# A nanobody against an Alienimonas acyl carrier protein

The target is an acyl carrier protein from Alienimonas, or possibly one domain of it.

Target sequence: MTASQASPDAAHPAPAIRAFVHEQFPLAAQRDLSDDDSLLDSGAVDSLGILDLVGFLESRFEIQIADEDVVGEHFDSVAAMAEFVESKRAGI

The binder was a nanobody (VHH), numbered here sequentially along its chain.

Starting sequence: QVQLQESGGGLVQAGGSLRLSCAASGITSSSNLMAWYRQTPGKQRERIAIIFRDGRTAYVDSVKGRFTISRDDAKNTMYLQMNSLIPEDTAVYYCNLYSYGRREGEDFWGRGTQVTVSS

Computed backbone of the complex, before any changes:
Amino acid sequence: MTASQASPDAAHPAPAIRAFVHEQFPLAAQRDLSDDDSLLDSGAVDSLGILDLVGFLESRFEIQIADEDVVGEHFDSVAAMAEFVESKRAGI
Amino acid sequence: QVQLQESGGGLVQAGGSLRLSCAASGITSSSNLMAWYRQTPGKQRERIAIIFRDGRTAYVDSVKGRFTISRDDAKNTMYLQMNSLIPEDTAVYYCNLYSYGRREGEDFWGRGTQVTVSS
Repeated sequence: MTASQASPDAAHPAPAIRAFVHEQFPLAAQRDLSDDDSLLDSGAVDSLGILDLVGFLESRFEIQIADEDVVGEHFDSVAAMAEFVESKRAGI
Repeated sequence: QVQLQESGGGLVQAGGSLRLSCAASGITSSSNLMAWYRQTPGKQRERIAIIFRDGRTAYVDSVKGRFTISRDDAKNTMYLQMNSLIPEDTAVYYCNLYSYGRREGEDFWGRGTQVTVSS
């Protein structure tokens, strides 16, 4: 008997990332930052906050993030993180 | 608010080509994450190609080398060039756009366009 093949998680990562950012970093919610707004330039997230984001992304999306991937290009906004997660899912 | 309109589907003989277009309206950002999916009756919808905001692309193995996703941001239009078509490519093809937002983003879907490849 074949177990039902669960659909790949088609949910875009951005909603979960946005929720975590707004909950974990109150300034992001207070300033009503958009998905493209800089978390670092706005002051909503500092370098220690980046570590919290790495842990969240690895746990929530079951990916591994190498030290060389921990750069502003990937972590500076909700949108950047969502694109980074999607690229890891696509093997690129 | 965002609306997606696919075009370019139809009937084609095996070995032929089609170019699908997905025109997007109501978009407020300059580029978005976009993808093509396809679905045959009784099966789950499959993402077959994706184009990232930075322009990188990825494909499932079954279409790699035959299909090319591209985007013209000035026209807010995404394309799927489909070459060397085989009957197994017969499906309804959907375009998909993820719109990033301030408090809530959304997946947007076109209504689909039928592609039928005859042997």

The site combined a helical face around target Ala14, Arg18, Glu83 and Glu86 with loop residues including His12, Asp32 to Asp36 and Ile92. The starting nanobody met it mainly through CDR2 and CDR3, while framework Arg47 formed a salt bridge with target Glu86.

All structures and effects on binding here are a prediction model's presumably reasonable guesses, and none was measured. Each round modified the parent, meaning the best design so far, and was compared with it.

## 1. Phe52Asn

Phe52Asn in CDR2 was predicted to bind far worse. The parent's ring lay against target Glu83, Glu86, Ser87 and Ile92, and the variant could not be placed reliably. A small, polar amide probably covered this surface poorly.

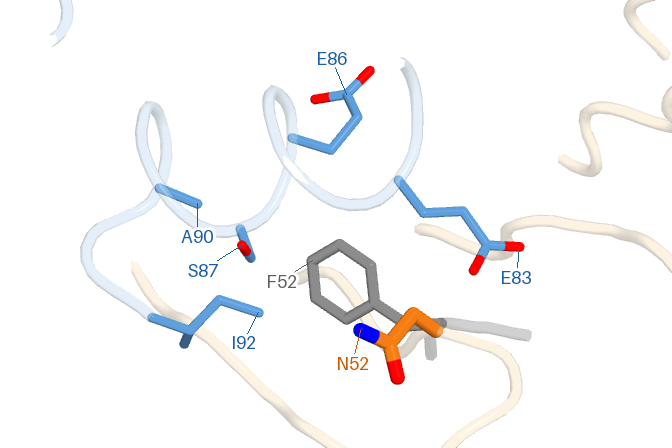
Phe52Asn near target Glu83, Glu86, Ser87 and Ile92, with the old side chain gray, the new one orange and target residues blue. In every panel, a dashed line is a polar contact in that particular model; the text goes by what most predictions agree on, which may be fewer bonds.

## 2. Tyr98Met

In CDR3, Tyr98Met was predicted to be strongly deleterious. Tyrosine had rested on target His12, Ala14 and Pro15 and hydrogen-bonded to Arg18. The variant's pose was uncertain, but flexible methionine offers neither a flat ring nor a hydroxyl.

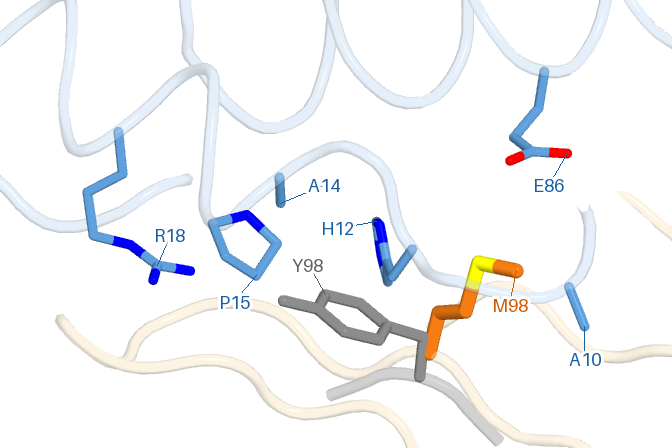
Tyr98Met beside target His12, Ala14, Pro15 and Arg18.

## 3. Phe52Lys

Phe52Lys was predicted to be neutral, and the parent stayed. Lysine kept only the ring's contact with target Glu83, and binder Tyr100 lost its hydrogen bond to that glutamate. New contacts may have compensated: binder Leu33 reached target Glu86, binder Ile50 met Ser87, and binder Arg47 hydrogen-bonded to the Glu86 backbone. An aromatic ring thus appeared dispensable at position 52.

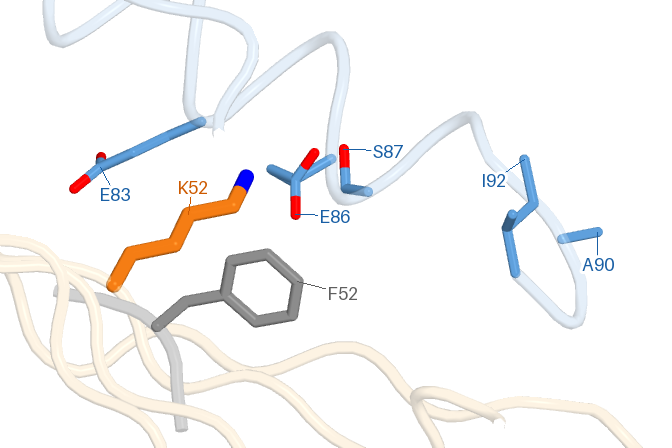
Phe52Lys with target Glu83, Glu86, Ser87 and Ile92.

## 4. Gly105Leu

The CDR3 substitution Gly105Leu was predicted to bind much worse. Glycine only grazed target Arg18, and the variant had no dependable pose, so contacts did not explain the loss. The loop may need glycine's small size or backbone freedom.

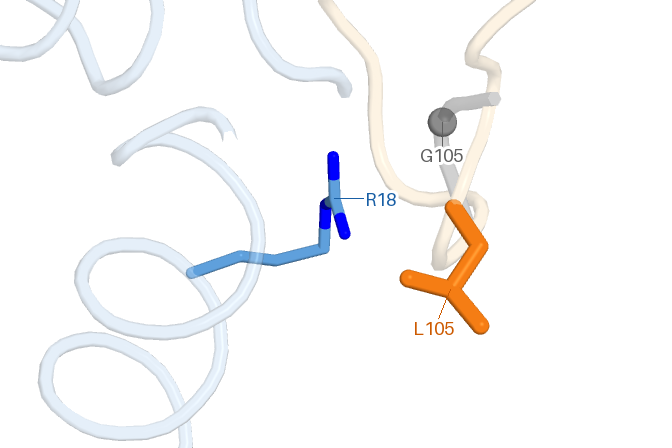
Gly105Leu near target Arg18, with the variant laid onto the parent's pose.

## 5. Phe52Val + Gly105Leu

Phe52Val + Gly105Leu was also predicted to bind far worse. Valine offered less surface than the ring that had reached from target Glu83 to Ile92, and the complex was poorly defined. Since Gly105Leu alone had a similar effect, this round said little about valine.

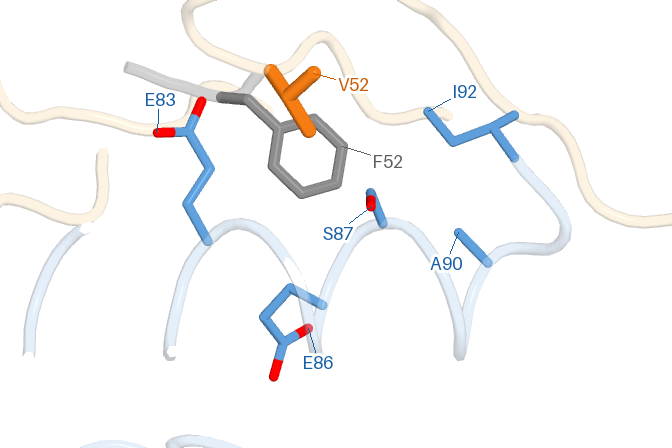
Phe52Val facing target Glu83, Glu86, Ser87 and Ile92.

## 6. Leu33Arg + Tyr98Gln

Much worse binding was predicted for Leu33Arg + Tyr98Gln. Both Leu33, in CDR1, and Tyr98 had touched target His12, and no trustworthy pose emerged without them. Flexible polar side chains may cover that area badly, although the two effects could not be separated.

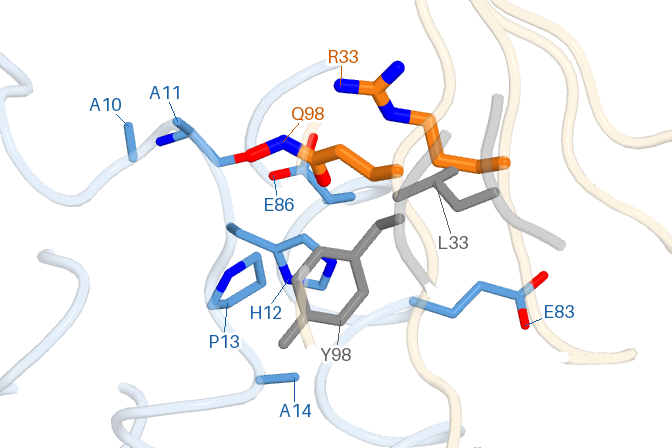
Leu33Arg + Tyr98Gln around target His12, Ala14, Glu83 and Glu86.

## 7. Tyr98Ala + Tyr100Phe

Tyr98Ala + Tyr100Phe was predicted to bind worse. In the parent, CDR3 Tyr100 nestled among target His12, Ala14, Asp35, Ala79, Ala82 and Glu83, hydrogen-bonding to the last. The pair removed its hydroxyl along with the neighboring ring at 98. Either loss could have mattered, and the variant's placement was unresolved.

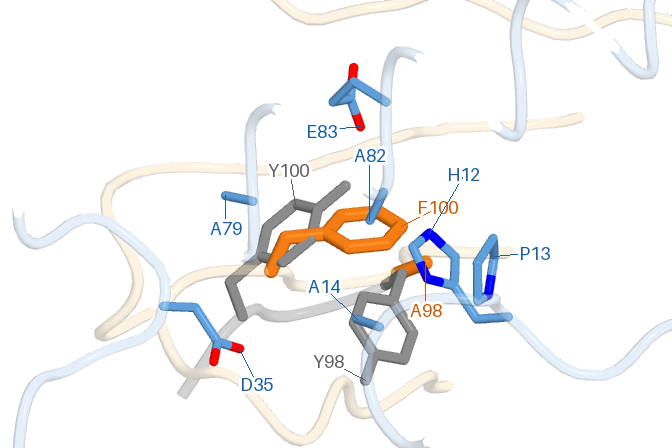
Tyr98Ala + Tyr100Phe laid onto the parent's pose, near target His12, Ala14, Asp35 and Glu83.

## 8. Tyr100His

On its own, Tyr100His was predicted to be highly deleterious. The model gave no reliable complex. Histidine is shorter and more polar than tyrosine, so it probably could not both fill the space by target Ala14, Ala79 and Ala82 and reach Glu83.

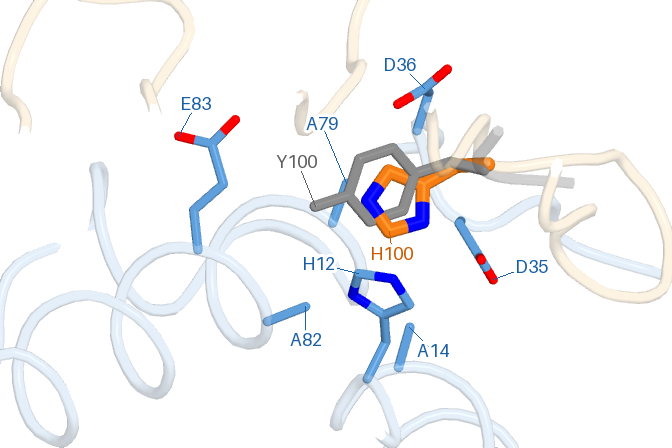
Tyr100His among target Ala14, Ala79, Ala82 and Glu83.

## 9. Ile50Gln + Tyr100Gln

The pair Ile50Gln + Tyr100Gln was predicted to bind far worse. Ile50, in CDR2, had only brushed target Glu86, whereas Tyr100 was deeply engaged. Losing the ring is the likelier cause, but the pose was uncertain and neither substitution was tested alone.

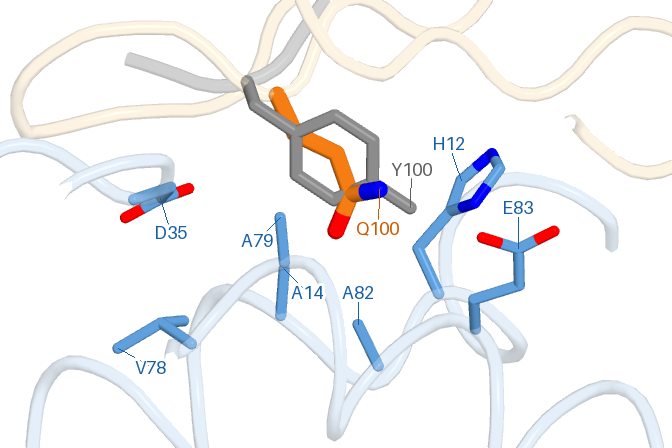
Tyr100Gln with target His12, Ala14, Asp35, Ala79, Ala82 and Glu83.

## 10. Arg53Lys + Tyr98Thr

For Arg53Lys + Tyr98Thr, the prediction was much worse binding. Arg53, in CDR2, had formed a salt bridge with target Asp36 and a backbone hydrogen bond to Glu83. Lysine preserved the charge, while threonine was probably too short to cover target His12, Ala14 and Pro15. With no settled pose, the cause remained open.

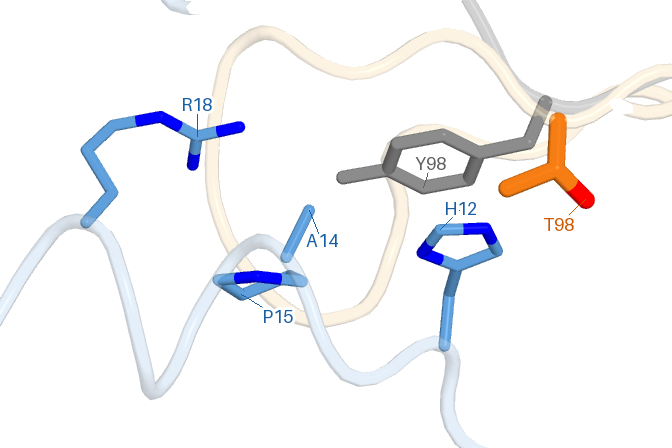
Tyr98Thr by target His12, Ala14, Pro15 and Arg18, with the variant laid onto the parent's pose.

## 11. Arg53Tyr

Arg53Tyr was predicted to be deleterious. It removed the positive charge that had paired with target Asp36, and the variant could not be positioned with confidence. A neutral ring presumably suited this acidic patch less well.

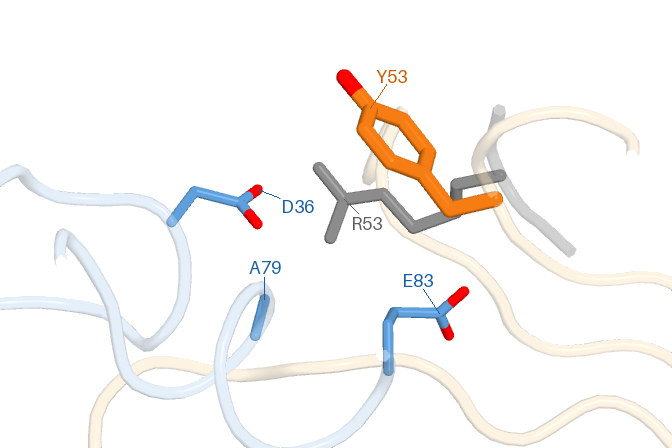
Arg53Tyr near target Asp36, Ala79 and Glu83.

## 12. Arg53Lys

Alone, Arg53Lys was predicted to bind about as well as the parent, which was retained. Lysine kept the salt bridge to target Asp36 and the backbone hydrogen bond to Glu83. It lost arginine's packing against Glu83, and binder Asp54 came close to that like charge. Positive charge seemed to be the main requirement, which also pointed to Tyr98Thr as the problem in round 10.

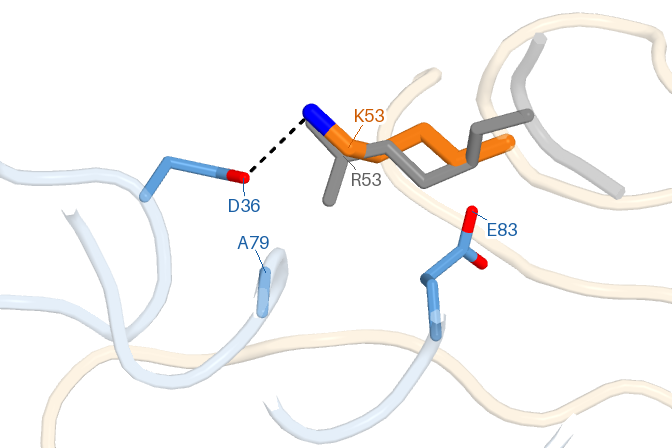
Arg53Lys beside target Asp36, Ala79 and Glu83.

## 13. Tyr98Trp + Tyr100His

Tyr98Trp + Tyr100His was predicted to bind far worse. Both rings facing target His12 and Ala14 changed, and no convincing pose resulted. Tyr100His had been similarly damaging alone, so tryptophan could not be judged here.

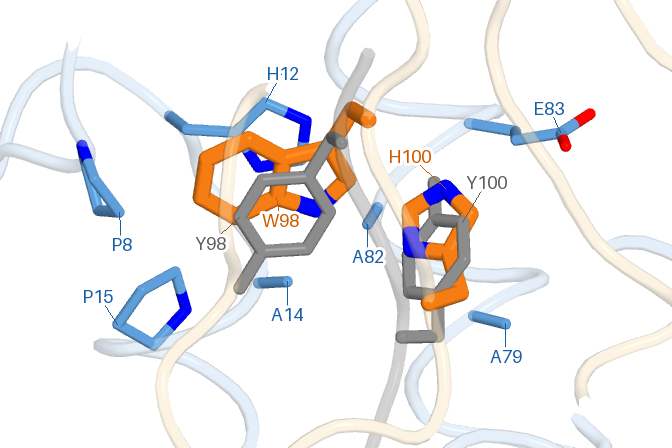
Tyr98Trp + Tyr100His near target His12, Ala14, Pro15, Ala82 and Glu83.

## 14. Leu33Pro + Phe52Leu

Leu33Pro + Phe52Leu was predicted to bind far better and became the parent. Where Leu33 had touched target His12, proline lay against Glu83. Leu52 kept only the Ser87 contact of the former ring.

The reduced contact at 52 did not explain so large a gain. Proline may have stiffened the end of CDR1, or the smaller pair may have seated better against the target helix. Neither substitution was isolated, so the credit belongs to both together.

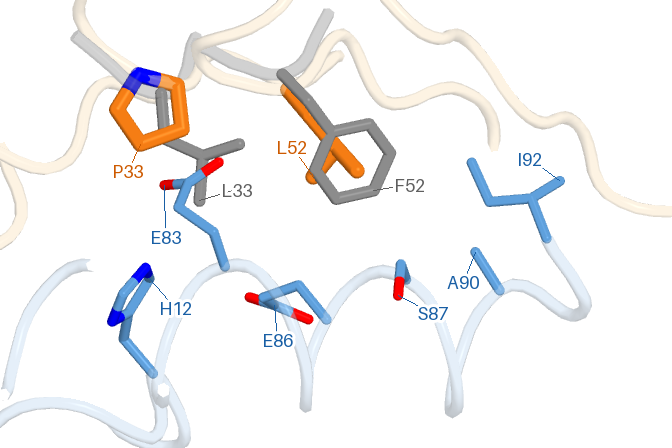
Leu33Pro + Phe52Leu with target His12, Glu83, Glu86, Ser87 and Ile92.

## 15. Arg103Gly

Made on this new parent, Arg103Gly in CDR3 was predicted to be beneficial and was carried forward. Arginine had formed a salt bridge with target Asp32 and a hydrogen bond to the Ala29 backbone. Glycine gave up both and only skimmed Arg18, and binder Arg102 lost its packing against Asp32.

However, binder Glu106 gained a salt bridge with target Arg18. Glycine may have let the loop adjust to make that pairing, outweighing what was lost.

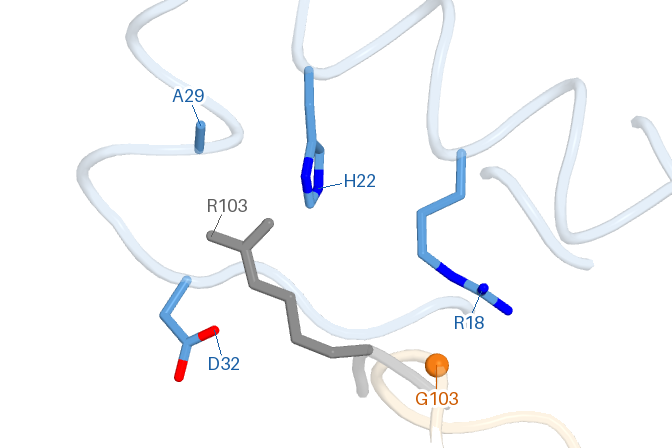
Arg103Gly near target Arg18, His22, Ala29 and Asp32.

## 16. Tyr98Trp

With Tyr100 in place, Tyr98Trp was predicted to bind better and was kept. The parent's tyrosine touched target His12 and Ala14 and hydrogen-bonded to Arg18. Tryptophan lost that bond but extended the packing to Pro15. Together with the methionine result, this suggested that a broad aromatic face mattered more than the hydroxyl.

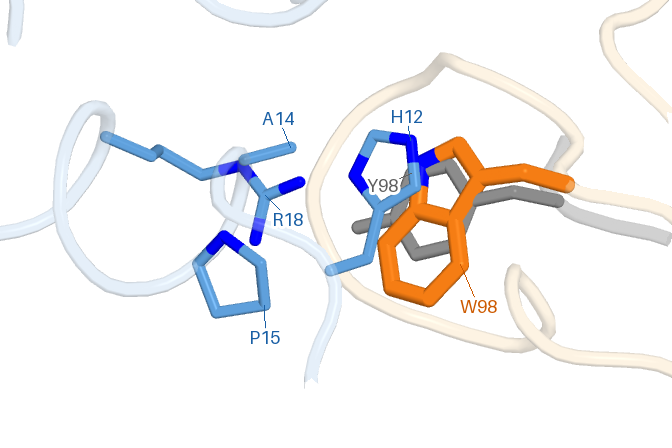
Tyr98Trp against target His12, Ala14, Pro15 and Arg18.

## The resulting design

The best design carried Leu33Pro + Phe52Leu + Tyr98Trp + Arg103Gly. It was predicted to bind far better than the starting nanobody, with a confidently modelled interface.

Final sequence: QVQLQESGGGLVQAGGSLRLSCAASGITSSSNPMAWYRQTPGKQRERIAIILRDGRTAYVDSVKGRFTISRDDAKNTMYLQMNSLIPEDTAVYYCNLWSYGRGEGEDFWGRGTQVTVSS

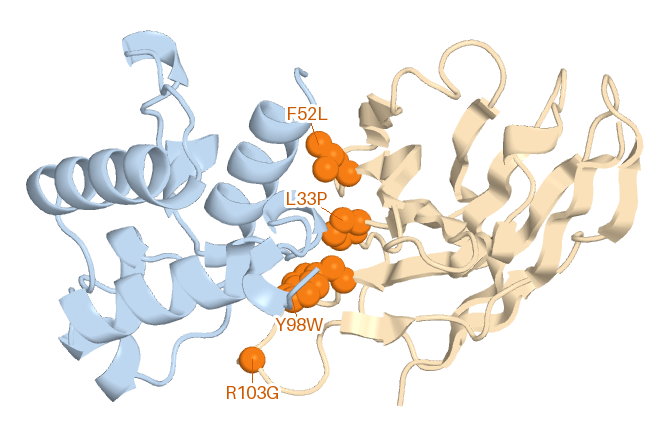
The final complex, with the target pale blue, the binder pale orange and side chains that differ from the start as orange spheres.

## What this target wants

The predictions favored two aromatic residues in CDR3: tryptophan at 98 over target His12, Ala14 and Pro15, and tyrosine at 100 among the alanines, hydrogen-bonded to Glu83. They also favored arginine or lysine at 53 facing target Asp36, and the compact pair Pro33 and Leu52 against Glu83 and Ser87. Glycine was preferred to arginine at 103 and to leucine at 105.

Other contacts supported the final model but were never varied. Binder Arg47, Arg102 and Glu106 formed salt bridges with target Glu86, Asp32 and Arg18, respectively, although Glu106 also sat near the like-charged Asp35. The backbone of binder Gly101 hydrogen-bonded to target Asp35, and binder Arg56 and Ala58 engaged target Ile92.

The predictions argued against replacing Tyr100, putting a nonaromatic residue at 98, removing the charge at 53, or using asparagine at 52 or leucine at 105.